# Nanobody variants against a CopG family protein

The target is a ribbon-helix-helix protein of the CopG family from Bacillota.

Target sequence: MAGRPPKDDSRDKQYRVRLNDAEDDMLSYCSQQTGEAKSEIFRKALKAYYENAKYVKTALTDEEEEYEDYGLDHISLKRTISCPHCGAANNMDFEEDCDSSSEERQMGPEITYFFDWKDCECVACHKKFRVHGHISEYPMGAYNYEEINVEEE

Starting nanobody, numbered sequentially along the chain: QVQLQESGGGLVQPGSSLRLSCAASGFTFSKYLMHWVRQAPGKGPEWVSIISSDGSEKNYATSVKGRFSISRDNPSKTLYLQMNSLRPEDSAVYYCARPNLRASRDLPPELGFYRGQGTQVTVSS

This is the structural model for those sequences.
Amino acid sequence: MAGRPPKDDSRDKQYRVRLNDAEDDMLSYCSQQTGEAKSEIFRKALKAYYENAKYVKTALTDEEEEYEDYGLDHISLKRTISCPHCGAANNMDFEEDCDSSSEERQMGPEITYFFDWKDCECVACHKKFRVHGHISEYPMGAYNYEEINVEEE
Amino acid sequence: QVQLQESGGGLVQPGSSLRLSCAASGFTFSKYLMHWVRQAPGKGPEWVSIISSDGSEKNYATSVKGRFSISRDNPSKTLYLQMNSLRPEDSAVYYCARPNLRASRDLPPELGFYRGQGTQVTVSS
Repeated sequence: MAGRPPKDDSRDKQYRVRLNDAEDDMLSYCSQQTGEAKSEIFRKALKAYYENAKYVKTALTDEEEEYEDYGLDHISLKRTISCPHCGAANNMDFEEDCDSSSEERQMGPEITYFFDWKDCECVACHKKFRVHGHISEYPMGAYNYEEINVEEE
Repeated sequence: QVQLQESGGGLVQPGSSLRLSCAASGFTFSKYLMHWVRQAPGKGPEWVSIISSDGSEKNYATSVKGRFSISRDNPSKTLYLQMNSLRPEDSAVYYCARPNLRASRDLPPELGFYRGQGTQVTVSS
């Protein structure tokens, strides 16, 4: 038994999944097109599903809370941001101050919202912090992806 | 659940007009922007038009601008596409579509919509 023991990134959990022919065909297609092992395709799919599930919790809650007074003509830009100093939740609506750009794609425009809020004040500890990034809407009316960075200043 | 039913397609000659309809149910129609999307045989889906929830803002793909007109009637939960000066390249199955809030960039963009079974439009001499 020689070898160095795995560190914290070891893959020692295992699940067995049965696939029908169509599901197996999809998995094989992805593996062939990317050159990646089928297990890697599964990990990427899990990560994508996980990120979407996290977004749905935040975005659907925000849309449900706002629904009565507005139509759903664009995605919600409301987010709950943890203060980098104290961890307290701060509710922000990036629609209040953002730039936008549009890029025509196969399913219509992709709208990207850019923001850089340099002097946010935490509601709990009152320390200043910076929130910057972007949120993508594609197709129009649907969440696509985002990158939100929070810094102490 | 979200249901969309397209109708009004048919076989017509170039230069003709058609009016497509889409009956919506299972959601608050007046709260959502709506799309028309089309798909020709052997091709991927192509966006055609969008209309805001209250009907005040409209936009069109370059290929149909000036010829097609989108509209909606919120009390009757119906979306329309008036297609004028039809060309052979407009031949496709036409779908009305509502945004799906659970979209993800790692999924095909057509999964970003609920859509119906579509209505066939064929433009040929």

All structures and outcomes here are computed predictions, and no binding has been measured.

## CDR1 and the ends of CDR3

The first trial makes Y32F in CDR1, and the modelled interface is about as good as in the starting design, which remains the reference (the best design so far). Without its hydroxyl, the ring trades target L72 for Y67. The pose shifts, and binder P109 loses contact with target M107.

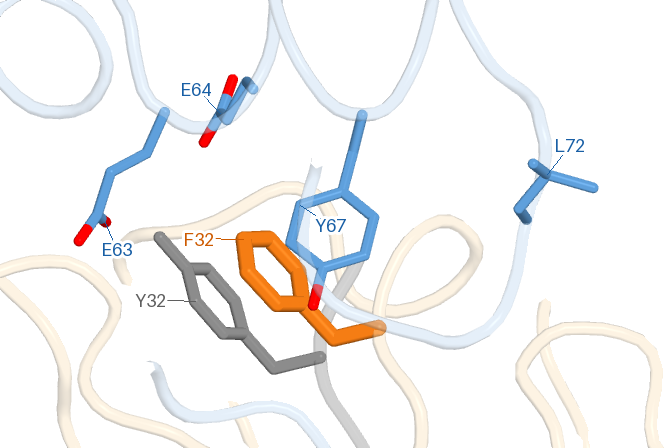
Y32F near target Y67 and L72, with the old side chain in gray, the new one in orange and target residues in blue. Dashes in these pictures mark polar contacts in a single prediction; the text counts only contacts that most of the models share.

With L33N, one position along, the modelled interface deteriorates. The leucine rests against target D73 and M140, whereas the asparagine variant cannot be placed reliably. A polar amide is probably a poor partner for the methionine.

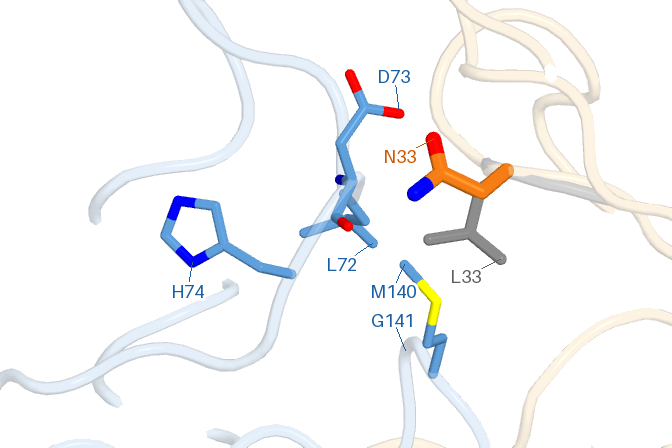
L33N, laid onto the earlier design's pose, near target D73 and M140.

L33A also makes the modelled interface deteriorate, again leaving the pose uncertain. Alanine is nonpolar but short, so the two substitutions together suggest that this position needs hydrophobic bulk that reaches target M140.

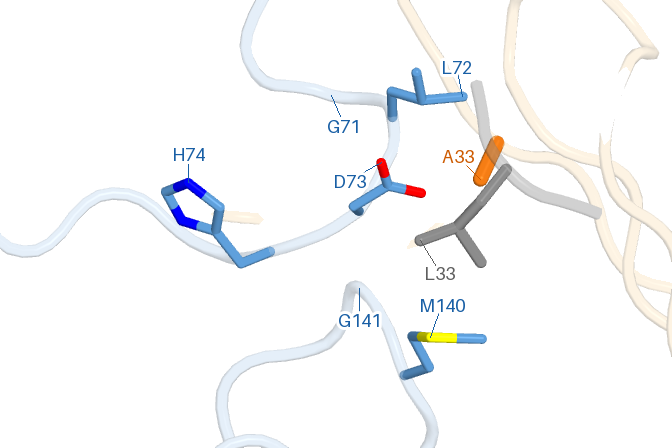
L33A beside target D73, M140 and G141.

At the start of CDR3, P99V makes little difference and is not kept. Proline touches target G141, and valine adds G71 and A142. However, the pose moves and binder H35 loses its packing against target M140, which may cancel the gain.

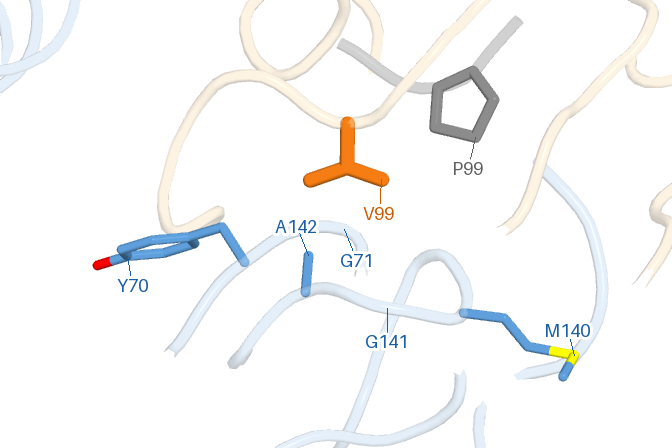
P99V with target G71, M140, G141 and A142.

When K31P in CDR1 is combined with S104Q in CDR3, the modelled interface deteriorates. In the reference, K31 hydrogen-bonds to the backbone of target E68 and pairs backbone to backbone with L72, while S104 only grazes target N52 and N144. The variant has no dependable pose. Proline lacks both lysine's long side chain and a backbone NH, which makes it a plausible cause, but the trial does not separate the mutations.

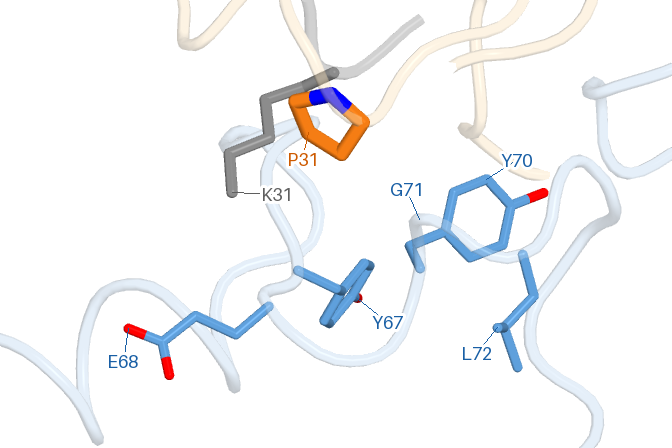
K31P near target E68 and L72.

F113E, near the end of CDR3, causes the modelled interface to deteriorate. The phenylalanine lies against target M107 and P139, and with glutamate the binder's placement becomes unclear. Burying a charge against these nonpolar side chains is likely to be costly.

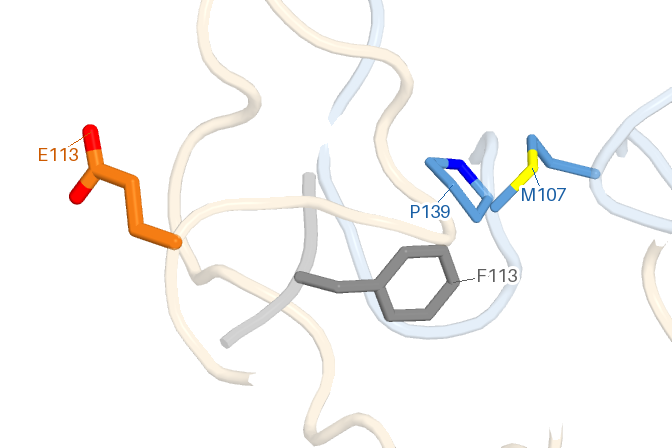
F113E, laid onto the earlier design's pose, with target M107 and P139.

Next door, G112R improves the modelled interface and becomes the reference. Glycine only brushes target P139 and A142. Arginine packs against both and hydrogen-bonds to target N144 and the backbone of Y138, so its long stem and polar tip appear to suit this site. As the pose shifts, binder R102, E110 and Y114 also gain contacts with target Y55, M107 and V56, respectively.

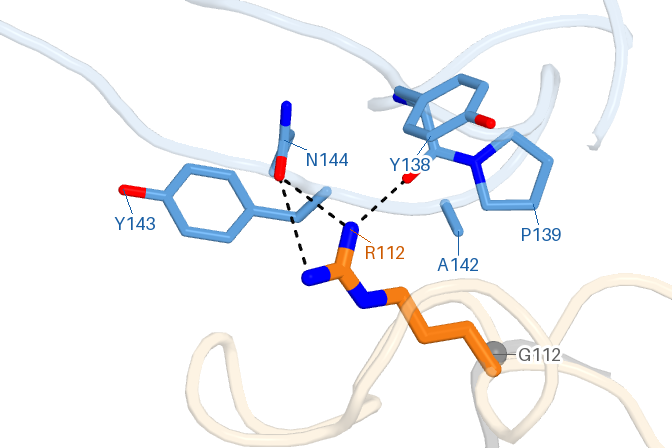
G112R among target Y138, P139, A142 and N144, with the old binder laid onto the new pose.

## Contacts with target Y55, V56 and D73

R102D in CDR3 leaves the modelled interface about level with the reference and is not kept. Arginine lies against target Y55 and forms a backbone hydrogen bond to it, while aspartate finds no lasting partner. In the shifted pose, binder L107 and Y114 also lose their packing against target A48 and V56. These contacts seem to contribute little.

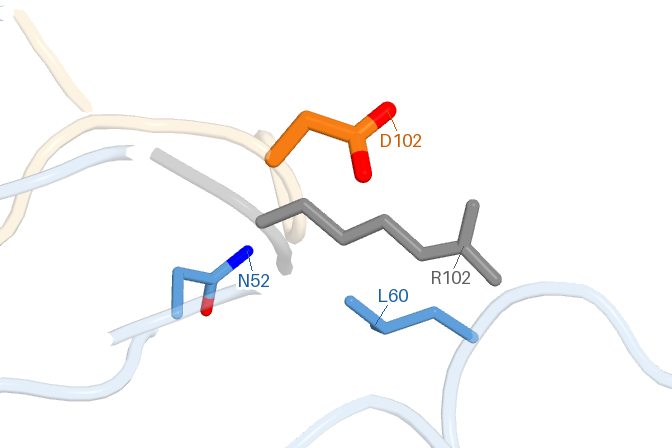
R102D near target N52 and L60, with the old binder laid onto the new pose.

Pairing T28I in CDR1 with R102E brings no appreciable change either, so the reference stands. Neither threonine nor isoleucine at position 28 engages the target consistently. Glutamate gives up the same contacts as aspartate, again with a shift in pose, which suggests that position 102 does not need a positive charge.

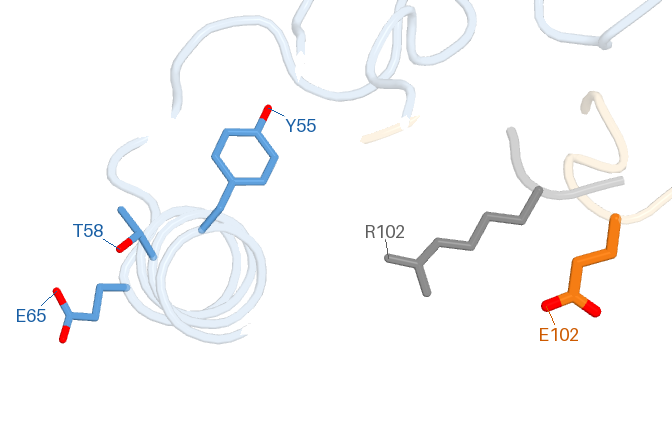
R102E with target Y55, T58 and E65.

With S53N in CDR2 and Y114L in CDR3, the modelled interface holds steady, and neither is carried forward. Asparagine keeps the backbone hydrogen bond to target D73 but replaces serine's side-chain bond with packing. Leucine still touches target V56, without tyrosine's hydrogen bond to its backbone. Neither lost bond appears essential.

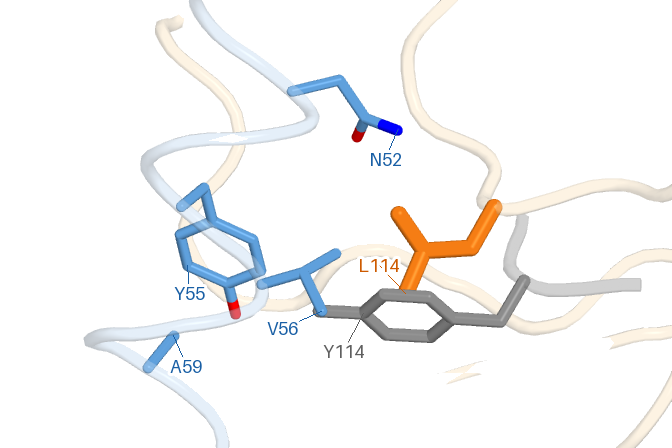
Y114L beside target Y55, V56 and A59.

## CDR3 around target M107 and Y138 to N144

The next trial makes R112V, and the modelled interface deteriorates. Arginine bridges target Y138 and N144, whereas the valine variant gives no trustworthy pose. Like glycine, valine offers neither reach nor side-chain hydrogen bonds, which may explain why both fare worse than arginine.

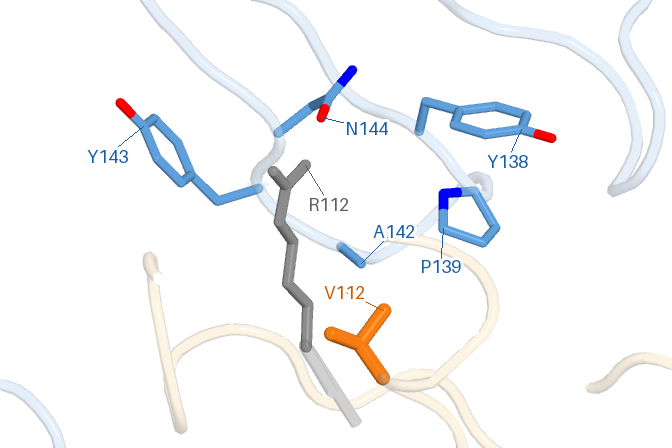
R112V with target Y138, P139, A142 and N144.

R102V and R105P, made together in CDR3, improve the modelled interface, and both enter the reference. V102 leaves target Y55 and only skims L60. P105 keeps arginine's contact with target Y143 and adds N144, and its ring may also stiffen the loop. Binder L107 and Y114 lose their packing against target A48 and V56. This trial alone cannot say which mutation helps.

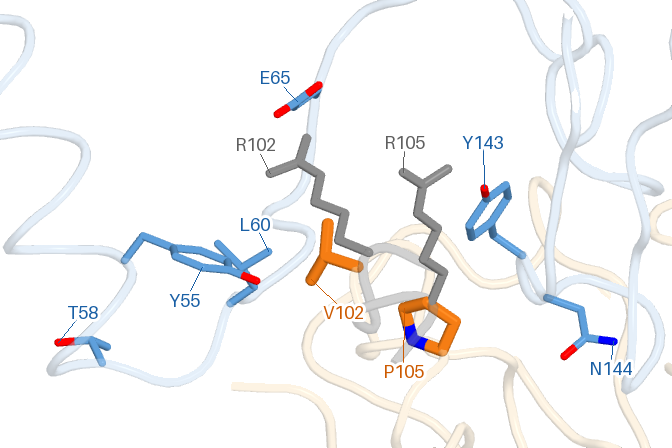
R102V and R105P with target Y55, L60, Y143 and N144.

The reversion V102R leaves the modelled interface much as it is, so valine stays. The pose shifts, and the faint touch on target L60 gives way to no persistent contact. Since P105 does about as well with either residue at 102, R105P probably accounts for the preceding gain.

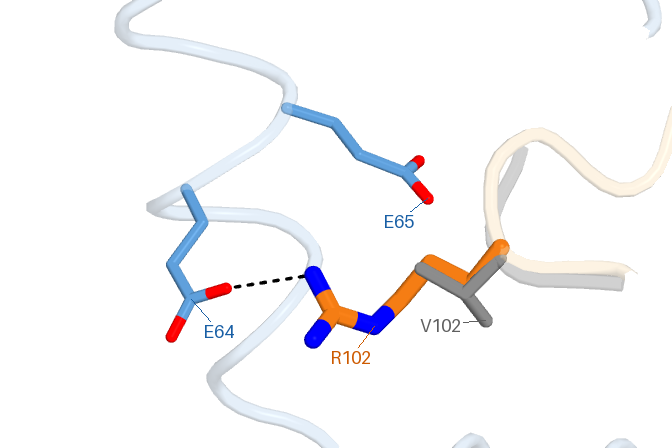
V102R near target E64 and E65, with the old binder laid onto the new pose.

With F113L the modelled interface improves, and this variant becomes the reference. Leucine keeps phenylalanine's contact with target P139 but not with M107, while binder P109 now reaches P139 too. A smaller side chain that, unlike glutamate, stays nonpolar may let the loop settle more closely.

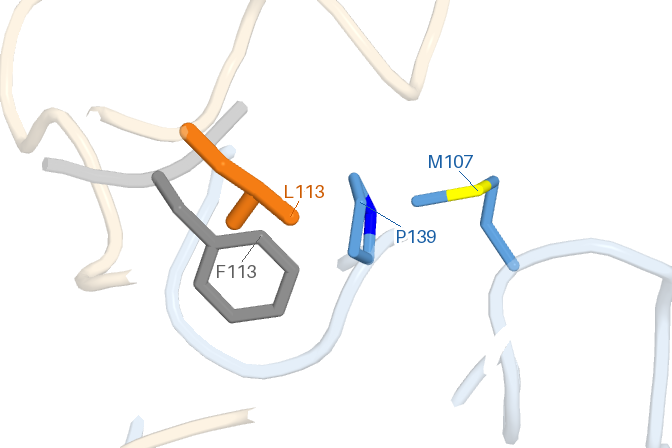
F113L beside target M107 and P139.

P109E, also in CDR3, makes the modelled interface deteriorate sharply. Proline sits against target M107, Y138 and P139. In a shifted pose, glutamate loses P139 but keeps the others, adding a hydrogen bond to Y138 and a salt bridge with the target's R105. The contacts alone do not explain so large a drop. Lost loop rigidity or a partly buried charge may outweigh the new bonds.

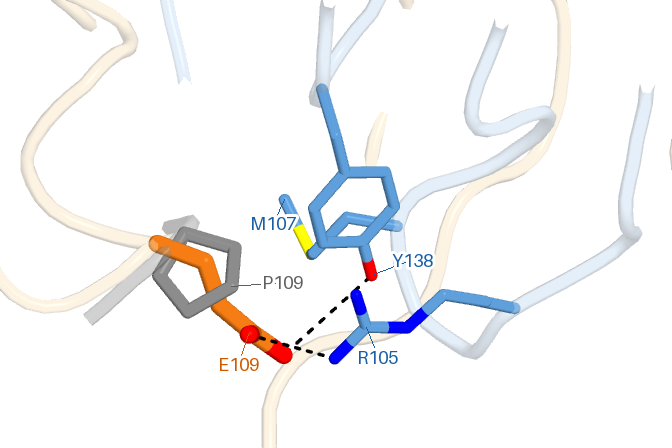
P109E with target R105, M107 and Y138, with the old binder laid onto the new pose.

## The whole interface

The best design carries R102V, R105P, G112R and F113L. Its modelled interface is far better than that of the starting design, although the prediction is only moderately confident.

Final sequence: QVQLQESGGGLVQPGSSLRLSCAASGFTFSKYLMHWVRQAPGKGPEWVSIISSDGSEKNYATSVKGRFSISRDNPSKTLYLQMNSLRPEDSAVYYCARPNLVASPDLPPELRLYRGQGTQVTVSS

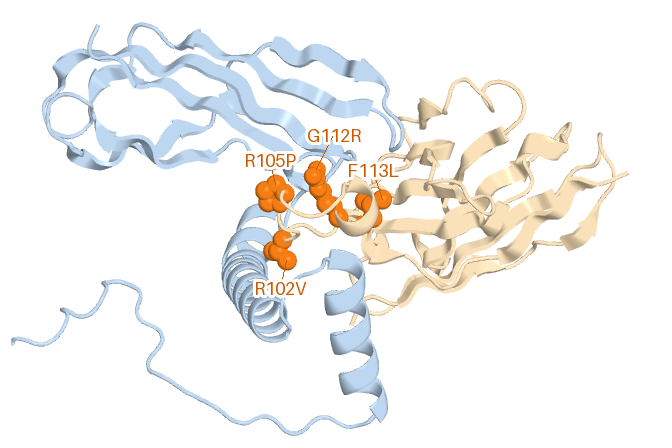
The final complex, with the target in pale blue, the binder in pale orange and the side chains that differ from the start as orange spheres.

The predictions favor a binder that covers target M107 and the stretch from Y138 to N144 with mostly nonpolar side chains. In CDR3, that means proline at 109, leucine in preference to phenylalanine at 113, and probably proline at 105. Position 112 does best with arginine, a long hydrogen-bond donor. In CDR1, position 33 favors leucine's hydrophobic bulk against target M140, and K31 is worth retaining, though it is changed only as part of a pair.

Binder H35 and I50 also meet target M140, and framework residues V37, P45 and W47 surround target M107, but no trial tests these positions. Position 102 accepts either charge or valine, and the substitutions tried at 28, 32, 53, 99 and 114 are tolerated.

The predictions disfavor glutamate at 109 or 113, a small or polar residue at 33, and a short one at 112. Around this nonpolar patch, a new salt bridge or hydrogen bond does not guarantee a better modelled interface.